# Reshaping an antibody against a DUF1858 domain-containing protein

The starting design is an antibody Fv that sits against a largely helical patch of its target, a DUF1858 domain-containing protein.

Target: MKISKDMTIGEVVRNHPECVEVLFNFGLGCVGCPSAQAETIEEACSVHGMDVNELVEALNKEAK

Starting design: VH: QVQLVQSGAEVKKPGASVKVSCKASGYSFTSYQVHWVRQAPGQRLEWMGWISPKYGVTRYSQKFQDRVTITRDTSTTTAYMELSSLRSEDTAVYYCALESMEYFTLALEIWGQGTMVTVSS VL: DIVMTQSPDSLAVSLGERATINCKSSQSLFHSLFEKDALAWYQQKPGQPPNLLIYWASTRFSGVPDRFSGSGSGTDFTLTISSLQAEDVAVYYCHQSLQSPQTFGGGTKVEIK

Structure prediction before any mutation:
Amino acid sequence: MKISKDMTIGEVVRNHPECVEVLFNFGLGCVGCPSAQAETIEEACSVHGMDVNELVEALNKEAK
Amino acid sequence: QVQLVQSGAEVKKPGASVKVSCKASGYSFTSYQVHWVRQAPGQRLEWMGWISPKYGVTRYSQKFQDRVTITRDTSTTTAYMELSSLRSEDTAVYYCALESMEYFTLALEIWGQGTMVTVSS
Amino acid sequence: DIVMTQSPDSLAVSLGERATINCKSSQSLFHSLFEKDALAWYQQKPGQPPNLLIYWASTRFSGVPDRFSGSGSGTDFTLTISSLQAEDVAVYYCHQSLQSPQTFGGGTKVEIK
Repeated sequence: MKISKDMTIGEVVRNHPECVEVLFNFGLGCVGCPSAQAETIEEACSVHGMDVNELVEALNKEAK
Repeated sequence: QVQLVQSGAEVKKPGASVKVSCKASGYSFTSYQVHWVRQAPGQRLEWMGWISPKYGVTRYSQKFQDRVTITRDTSTTTAYMELSSLRSEDTAVYYCALESMEYFTLALEIWGQGTMVTVSS
Repeated sequence: DIVMTQSPDSLAVSLGERATINCKSSQSLFHSLFEKDALAWYQQKPGQPPNLLIYWASTRFSGVPDRFSGSGSGTDFTLTISSLQAEDVAVYYCHQSLQSPQTFGGGTKVEIK
């Protein structure tokens, strides 16, 4: 597993740019705001009412 | 050639619901986000929300959160927008529009023809 | 919500002359990931859906004539039609996609003088 729920959105974008599409498809397109990039995947899912397991699974399917 | 064809005009009474369809062809249905935008007569465009056809994830404008439901059927390449508890202020043309997930334009590249919804007693 | 303010509300321009439309956002539209402003321009003719003209503030969409150009950054943006043609009579809208809810300007109606 290359991406865990404890990684920040900013870390995912920097380390796995191929995953940006997944973030956008899950409604995290506001990653353009610096404060949003500081949230962990788990925090972002909690704030937006999303299933963290579903997002992490989708991210890891795309991660290289 | 990418095409969006929407369902026909509707006349509804206050308190009813309307469900507008948006049939997509000429592209991979999961390569785009589908947005819904409405325009009341003589007014600006108003964004309602979107759906990711690939994952089924939706986002709604807070203004419509309690009354709008956006869905899709990947087998028929069709997106739907349902607006409940209609009022006269909901009289508008309702558009579906596509944002590409391949090129990240963050813009609405292709639009359906629009569906007029008239709410009157 | 990001408020989008267009000026003027309407504009009358002679054929072949320059039309200039302004759009101001209530906060910066700069997208830190793509390092560009998340602002688009659309043209809408009566009875038709909008058509995309410009995205990322200054990038012309495929098939859009060269006379359409976008400029500006941050909170202040401009759409310019360098030589107005009869088919350019329409309402023009700016649109921000940086934050949910996405929002549009009030529109600028362009007419032949």

All structures and binding effects here are computed by a model, not measured. Numbering runs sequentially along each chain; H: and L: mark the antibody's heavy and light chains, and unprefixed residues belong to the target.

H:Gln33 and H:Ser52 hydrogen-bond to Asn25, while H:Trp50, H:Tyr55, H:Val57 and H:Arg59 cover the stretch from Asn25 to Gly27. In CDR-H3, H:Met101 rests on Glu21 and Asn25, and H:Phe104 and H:Leu106 meet Phe24. CDR-L1 reaches Val13, Val20, Phe24, Gly32 and Gln37. Each mutant is built from, and compared with, the best design so far, called the parent.

## What do H:arginine 59 to glycine and L:leucine 33 to lysine do?

Prediction: The pair is strongly deleterious, and the mutant has no reliable pose. In the parent, H:Arg59 lies against Gly27 and L:Leu33 against Val13 and Val20. Glycine removes a side chain and lysine brings charge to a nonpolar patch, so either could be responsible.

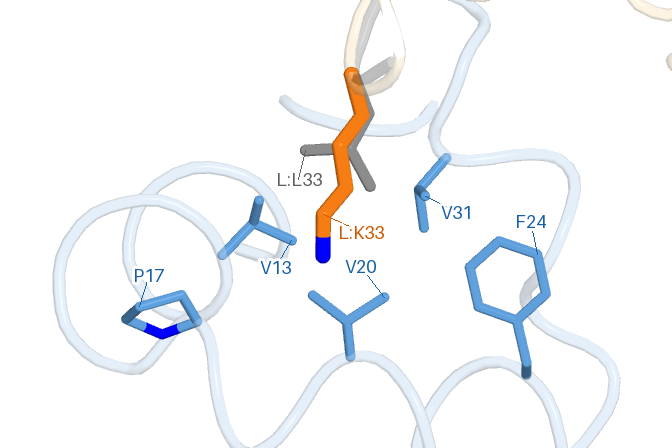
L:leucine 33 to lysine near Val13, Val20 and Phe24, with the old side chain gray, the new one orange and target residues blue. Each close-up shows one of several predicted models, with close polar atoms joined by dashes; a bond that most other predictions lack is treated as absent in the text.

## How about H:serine 52 to tyrosine, H:methionine 101 to glutamine and H:leucine 106 to tryptophan?

Prediction: These replacements are highly deleterious, leaving the binding mode uncertain. Small H:Ser52 hydrogen-bonds to Asn25, and H:Leu106 fits against Phe24; large rings may crowd both sites. Glutamine also makes the H:Met101 contact with Glu21 and Asn25 more polar.

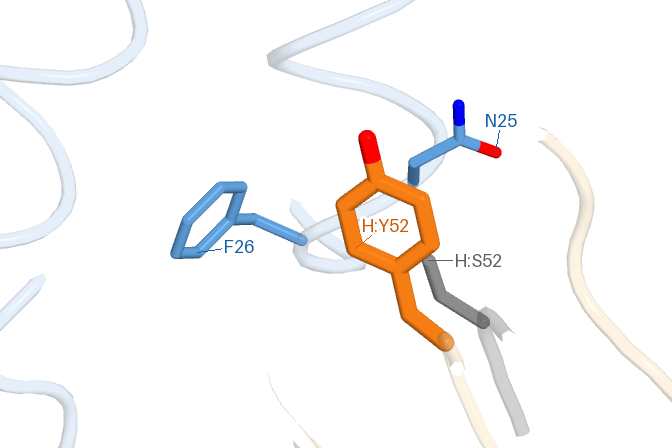
H:serine 52 to tyrosine beside Asn25 and Phe26.

## What follows from H:lysine 54 to glutamine, H:methionine 101 to asparagine and L:leucine 33 to phenylalanine?

Prediction: The effect is strongly deleterious, with no trustworthy pose. H:Lys54 only grazes Glu62 in the parent, so the other replacements are likelier suspects. Asparagine is shorter and more polar than methionine, and phenylalanine may not fit leucine's place against Val13 and Val20.

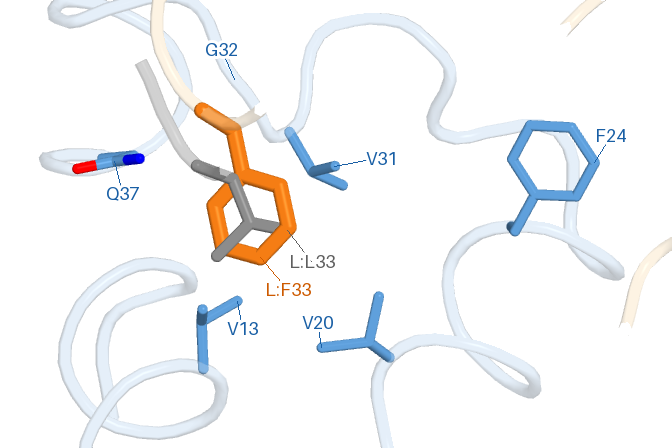
L:leucine 33 to phenylalanine near Val13, Val20 and Phe24.

## What happens with H:tyrosine 55 to serine, H:leucine 106 to valine and L:phenylalanine 34 to histidine?

Prediction: Together they are severely deleterious, and the antibody cannot be placed confidently. H:Tyr55 spans Asn25, Phe26 and Ala58 in the parent, while H:Leu106 and L:Phe34 flank Phe24. Every replacement gives up nonpolar surface, which plausibly loosens the packing.

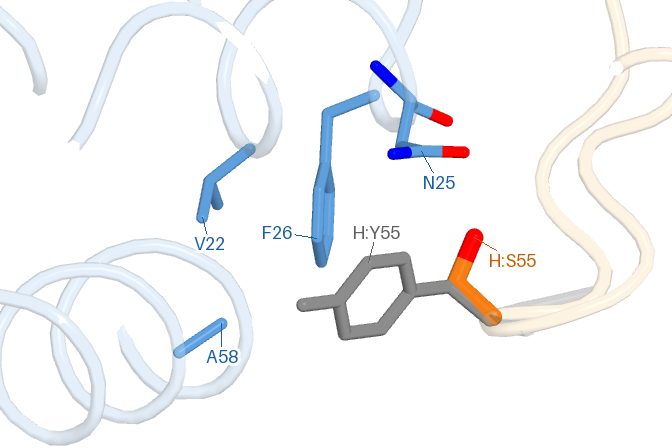
H:tyrosine 55 to serine with Val22, Asn25, Phe26 and Ala58.

## What do H:glutamine 33 to arginine, H:glutamate 102 to lysine and L:histidine 31 to glutamine do?

Prediction: The combination is beneficial and becomes the parent. H:Arg33 hydrogen-bonds to the Phe24 backbone, where glutamine bonded to Asn25. H:Lys102 forms a salt bridge with Glu21, which the like-charged glutamate did not engage. L:Gln31 exchanges packing on Gly32 for a hydrogen bond to the Gly29 backbone.

H:Met101 also reaches Phe24, though L:Ser32 loses its backbone-to-backbone bond with Gly32. The new polar pairings probably outweigh that loss, but their individual shares are unknown.

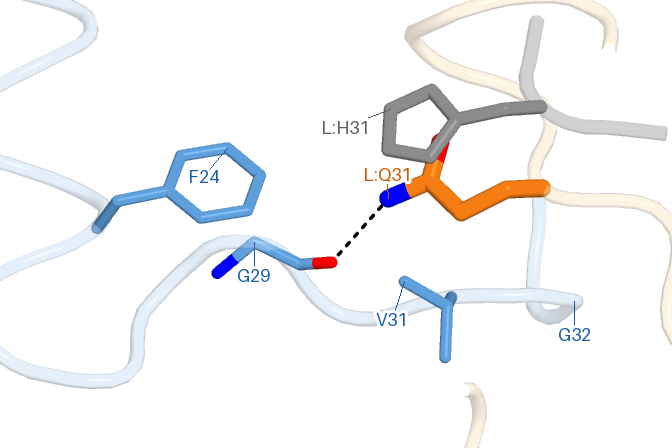
L:histidine 31 to glutamine near Gly29 and Gly32.

## How do H:arginine 59 to lysine, H:phenylalanine 104 to tyrosine and L:leucine 98 to alanine fare?

Prediction: They are deleterious. H:Tyr104 keeps the packing on Val20 and Phe24 and hydrogen-bonds to the Glu21 backbone, while H:Lys59, like arginine, only brushes the target. However, L:Ala98 loses leucine's contact with Gly32, and L:Gln31 loses its bond to Gly29. Those light-chain losses may cost more than the new bond provides.

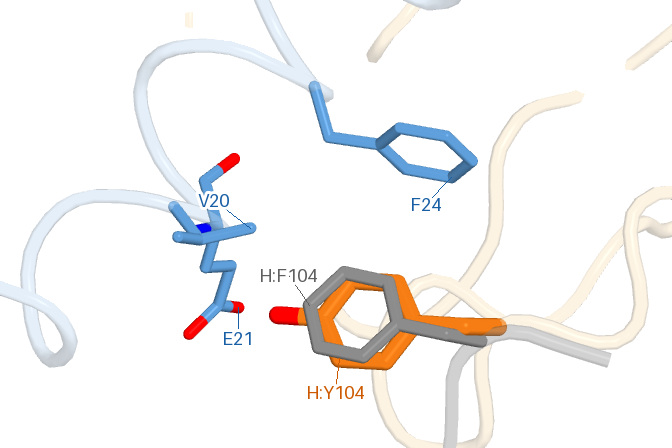
H:phenylalanine 104 to tyrosine beside Val20, Glu21 and Phe24.

## What about H:tyrosine 103 to glutamate and H:phenylalanine 104 to leucine?

Prediction: This pair is beneficial and is carried forward. Neither residue at H:103 makes steady target contact. H:Leu104 keeps Phe24 but gives up the ring's contacts with Val20 and Glu21, and H:Lys54 gains a salt bridge with Glu62. A smaller nonpolar side chain may let the antibody settle differently, although the two replacements are not separated.

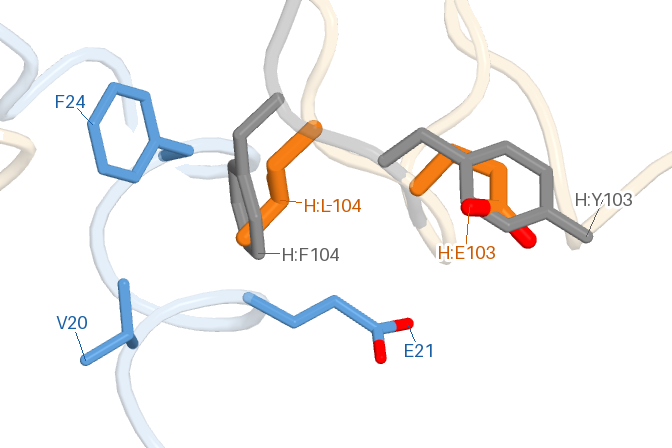
H:phenylalanine 104 to leucine and H:tyrosine 103 to glutamate, with Val20, Glu21 and Phe24.

## What comes of H:serine 28 to glycine, L:serine 32 to histidine and L:serine 100 to threonine?

Prediction: The result is beneficial, giving a new parent. L:His32 trades serine's hydrogen bond to the Gly32 backbone for packing across Gly32 and Cys33, so a broader surface may suit this target loop. H:28 and L:100 make no steady contact before or after, though indirect effects remain possible.

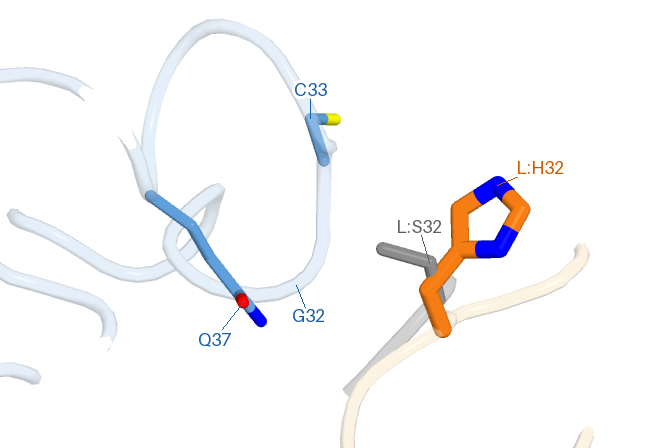
L:serine 32 to histidine near Gly32, Cys33 and Gln37.

## What do H:valine 34 to threonine, H:methionine 101 to tyrosine and L:phenylalanine 34 to tyrosine do?

Prediction: This mutant is strongly deleterious and lacks a dependable pose. H:Val34 has no steady target contact, but H:Met101 lies on Asn25 and L:Phe34 on Phe24. A rigid ring replacing flexible methionine, or an extra hydroxyl near Phe24, could disturb that fit.

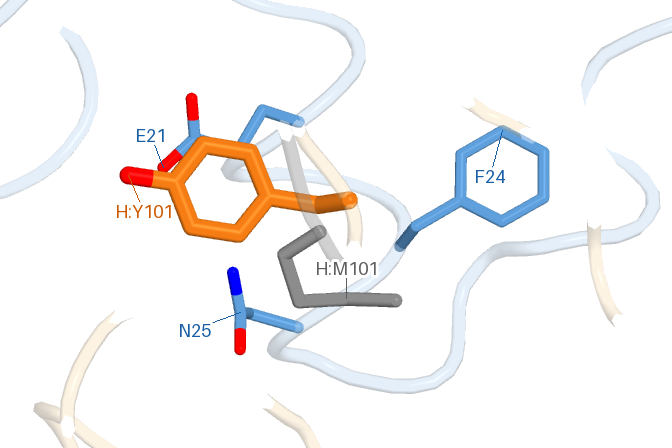
H:methionine 101 to tyrosine with Glu21, Phe24 and Asn25.

## How about H:arginine 33 to histidine, H:valine 57 to lysine and L:leucine 33 to glycine?

Prediction: The set is highly deleterious, and no convincing pose emerges. Histidine may be too short for arginine's bond to the Phe24 backbone. Lysine puts charge where H:Val57 meets Phe26, and glycine removes the side chain now covering Val20 and Phe24.

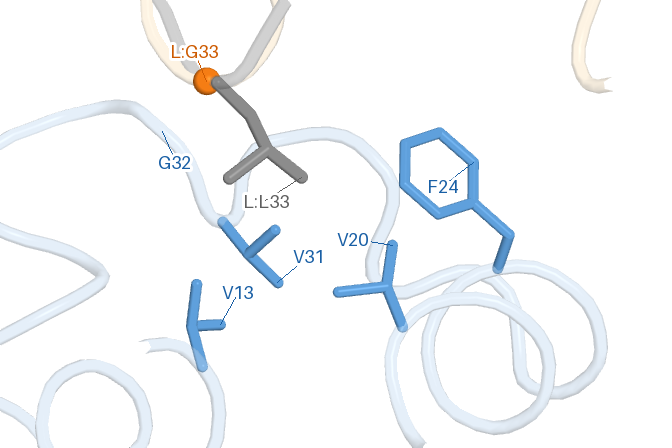
L:leucine 33 to glycine near Val20 and Phe24.

## What happens with H:arginine 33 to valine, H:leucine 106 to phenylalanine and L:leucine 33 to isoleucine?

Prediction: A large deleterious effect follows, with the pose unresolved. All three positions meet Phe24 in the parent. Valine's side chain cannot hydrogen-bond, and the other replacements stay nonpolar but change shape, so hydrophobicity alone may not suffice here.

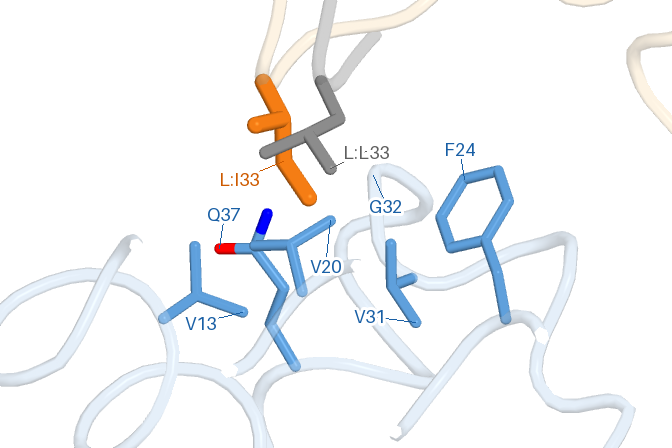
L:leucine 33 to isoleucine near Val13, Val20 and Phe24.

## What follows from H:serine 52 to phenylalanine, H:leucine 104 to proline and H:leucine 106 to glycine?

Prediction: These are severely deleterious, again without a reliable pose. Phenylalanine cannot make serine's hydrogen bond to Asn25. Both leucines lie against Phe24 in the parent, and proline and glycine could reduce that packing while reshaping CDR-H3.

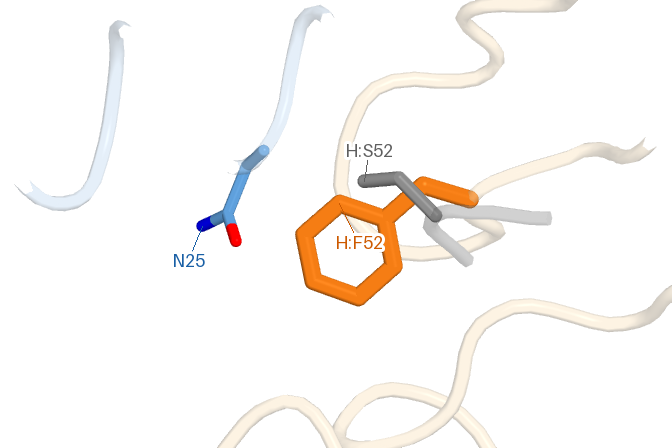
H:serine 52 to phenylalanine beside Asn25.

## How do H:tyrosine 55 to arginine and L:phenylalanine 34 to alanine fare?

Prediction: The pair is strongly deleterious, and its placement is uncertain. The parent's rings lie against Phe26 and Phe24, respectively. Charged arginine and tiny alanine are probably poor substitutes on these aromatic surfaces.

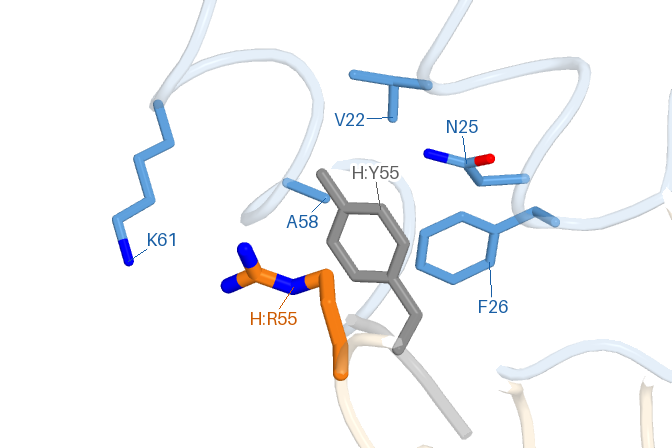
H:tyrosine 55 to arginine with Asn25, Phe26, Ala58 and Lys61.

## What do H:glycine 28 to serine, H:arginine 33 to glutamine and L:glutamine 31 to histidine do?

Prediction: Restoring these starting residues is strongly deleterious. H:Ser28 makes no steady contact, and H:Gln33 keeps the bond to the Phe24 backbone. L:His31 packs against Val31 and Gly32 instead of bonding to Gly29. L:His32 gains a backbone bond with Gly32, while L:Leu33 shifts from Phe24 toward Val13. CDR-L1 may be less well seated, but the contacts do not fully explain so large a drop.

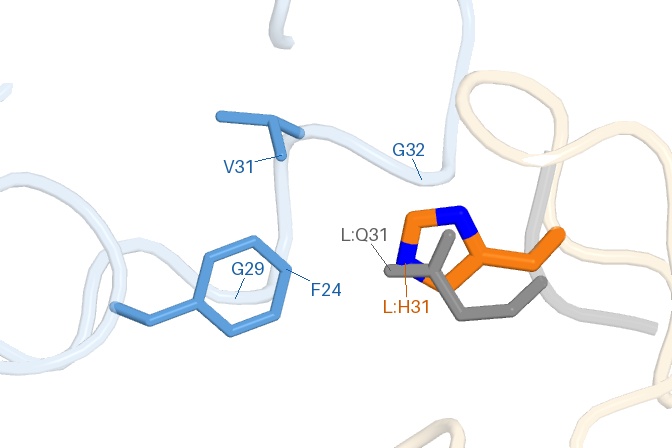
L:glutamine 31 to histidine near Gly29, Val31 and Gly32.

## What about H:proline 53 to valine and H:serine 100 to asparagine?

Prediction: Together they are beneficial, and both are kept. Neither position contacts the target steadily, before or after, but H:Met101 regains packing on Phe24. The effect is presumably indirect, through the shape of the loops.

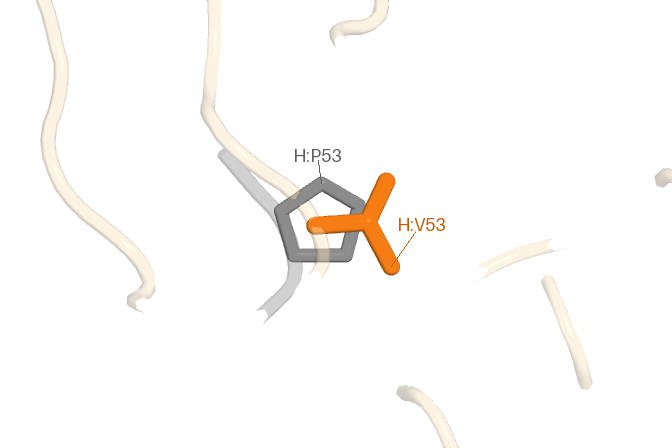
H:proline 53 to valine, with no target residue close enough to draw.

## What comes of L:leucine 98 to isoleucine and L:threonine 100 to isoleucine?

Prediction: The change is neutral, so the parent stays. Neither position has a steady target contact in either design. H:Arg59 loses a hydrogen bond to the Gly27 backbone, with little apparent cost.

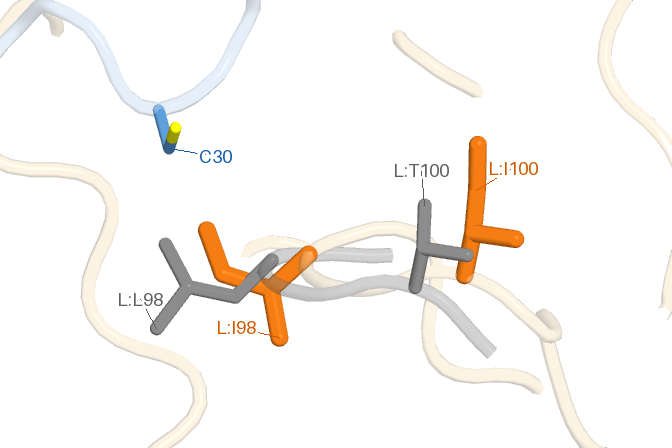
L:leucine 98 to isoleucine and L:threonine 100 to isoleucine near Cys30.

## Which design comes out best?

The best carries H:Gly28, H:Arg33, H:Val53, H:Asn100, H:Lys102, H:Glu103, H:Leu104, L:Gln31, L:His32 and L:Thr100. It is predicted to bind far better than the starting design, with a confidently modelled interface.

Final design: VH: QVQLVQSGAEVKKPGASVKVSCKASGYGFTSYRVHWVRQAPGQRLEWMGWISVKYGVTRYSQKFQDRVTITRDTSTTTAYMELSSLRSEDTAVYYCALENMKELTLALEIWGQGTMVTVSS VL: DIVMTQSPDSLAVSLGERATINCKSSQSLFQHLFEKDALAWYQQKPGQPPNLLIYWASTRFSGVPDRFSGSGSGTDFTLTISSLQAEDVAVYYCHQSLQTPQTFGGGTKVEIK

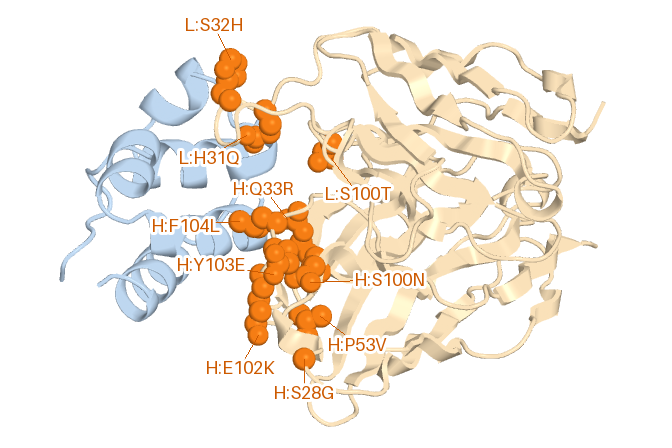
The final complex, with the target pale blue, the binder pale orange and side chains that differ from the start as orange spheres.

## What does this target want from a binder?

The predictions favor a nonpolar cradle around Phe24, made of H:Met101, H:Leu104, H:Leu106, L:Leu33 and L:Phe34. Beside it, they favor small, hydrogen-bonding H:Ser52 at Asn25, aromatic H:Tyr55 and nonpolar H:Val57 over Phe26, and H:Trp50 against Gly27.

Around this core, the preferred designs offer hydrogen-bond donors to the target's backbone: H:Arg33 to Phe24, H:Arg59 to Gly27 and L:Gln31 to Gly29. L:His32 covers Cys33 and Pro34, and positively charged H:Lys54 pairs with Glu62. The H:Lys102 bridge to Glu21 does not persist in the final model.

The predictions argue against large rings at H:52, against charge or lost bulk at H:55, and against changing H:Met101, H:Leu106, L:Leu33 or L:Phe34. Because every mutant combines replacements, these warnings apply most firmly to the combinations tried.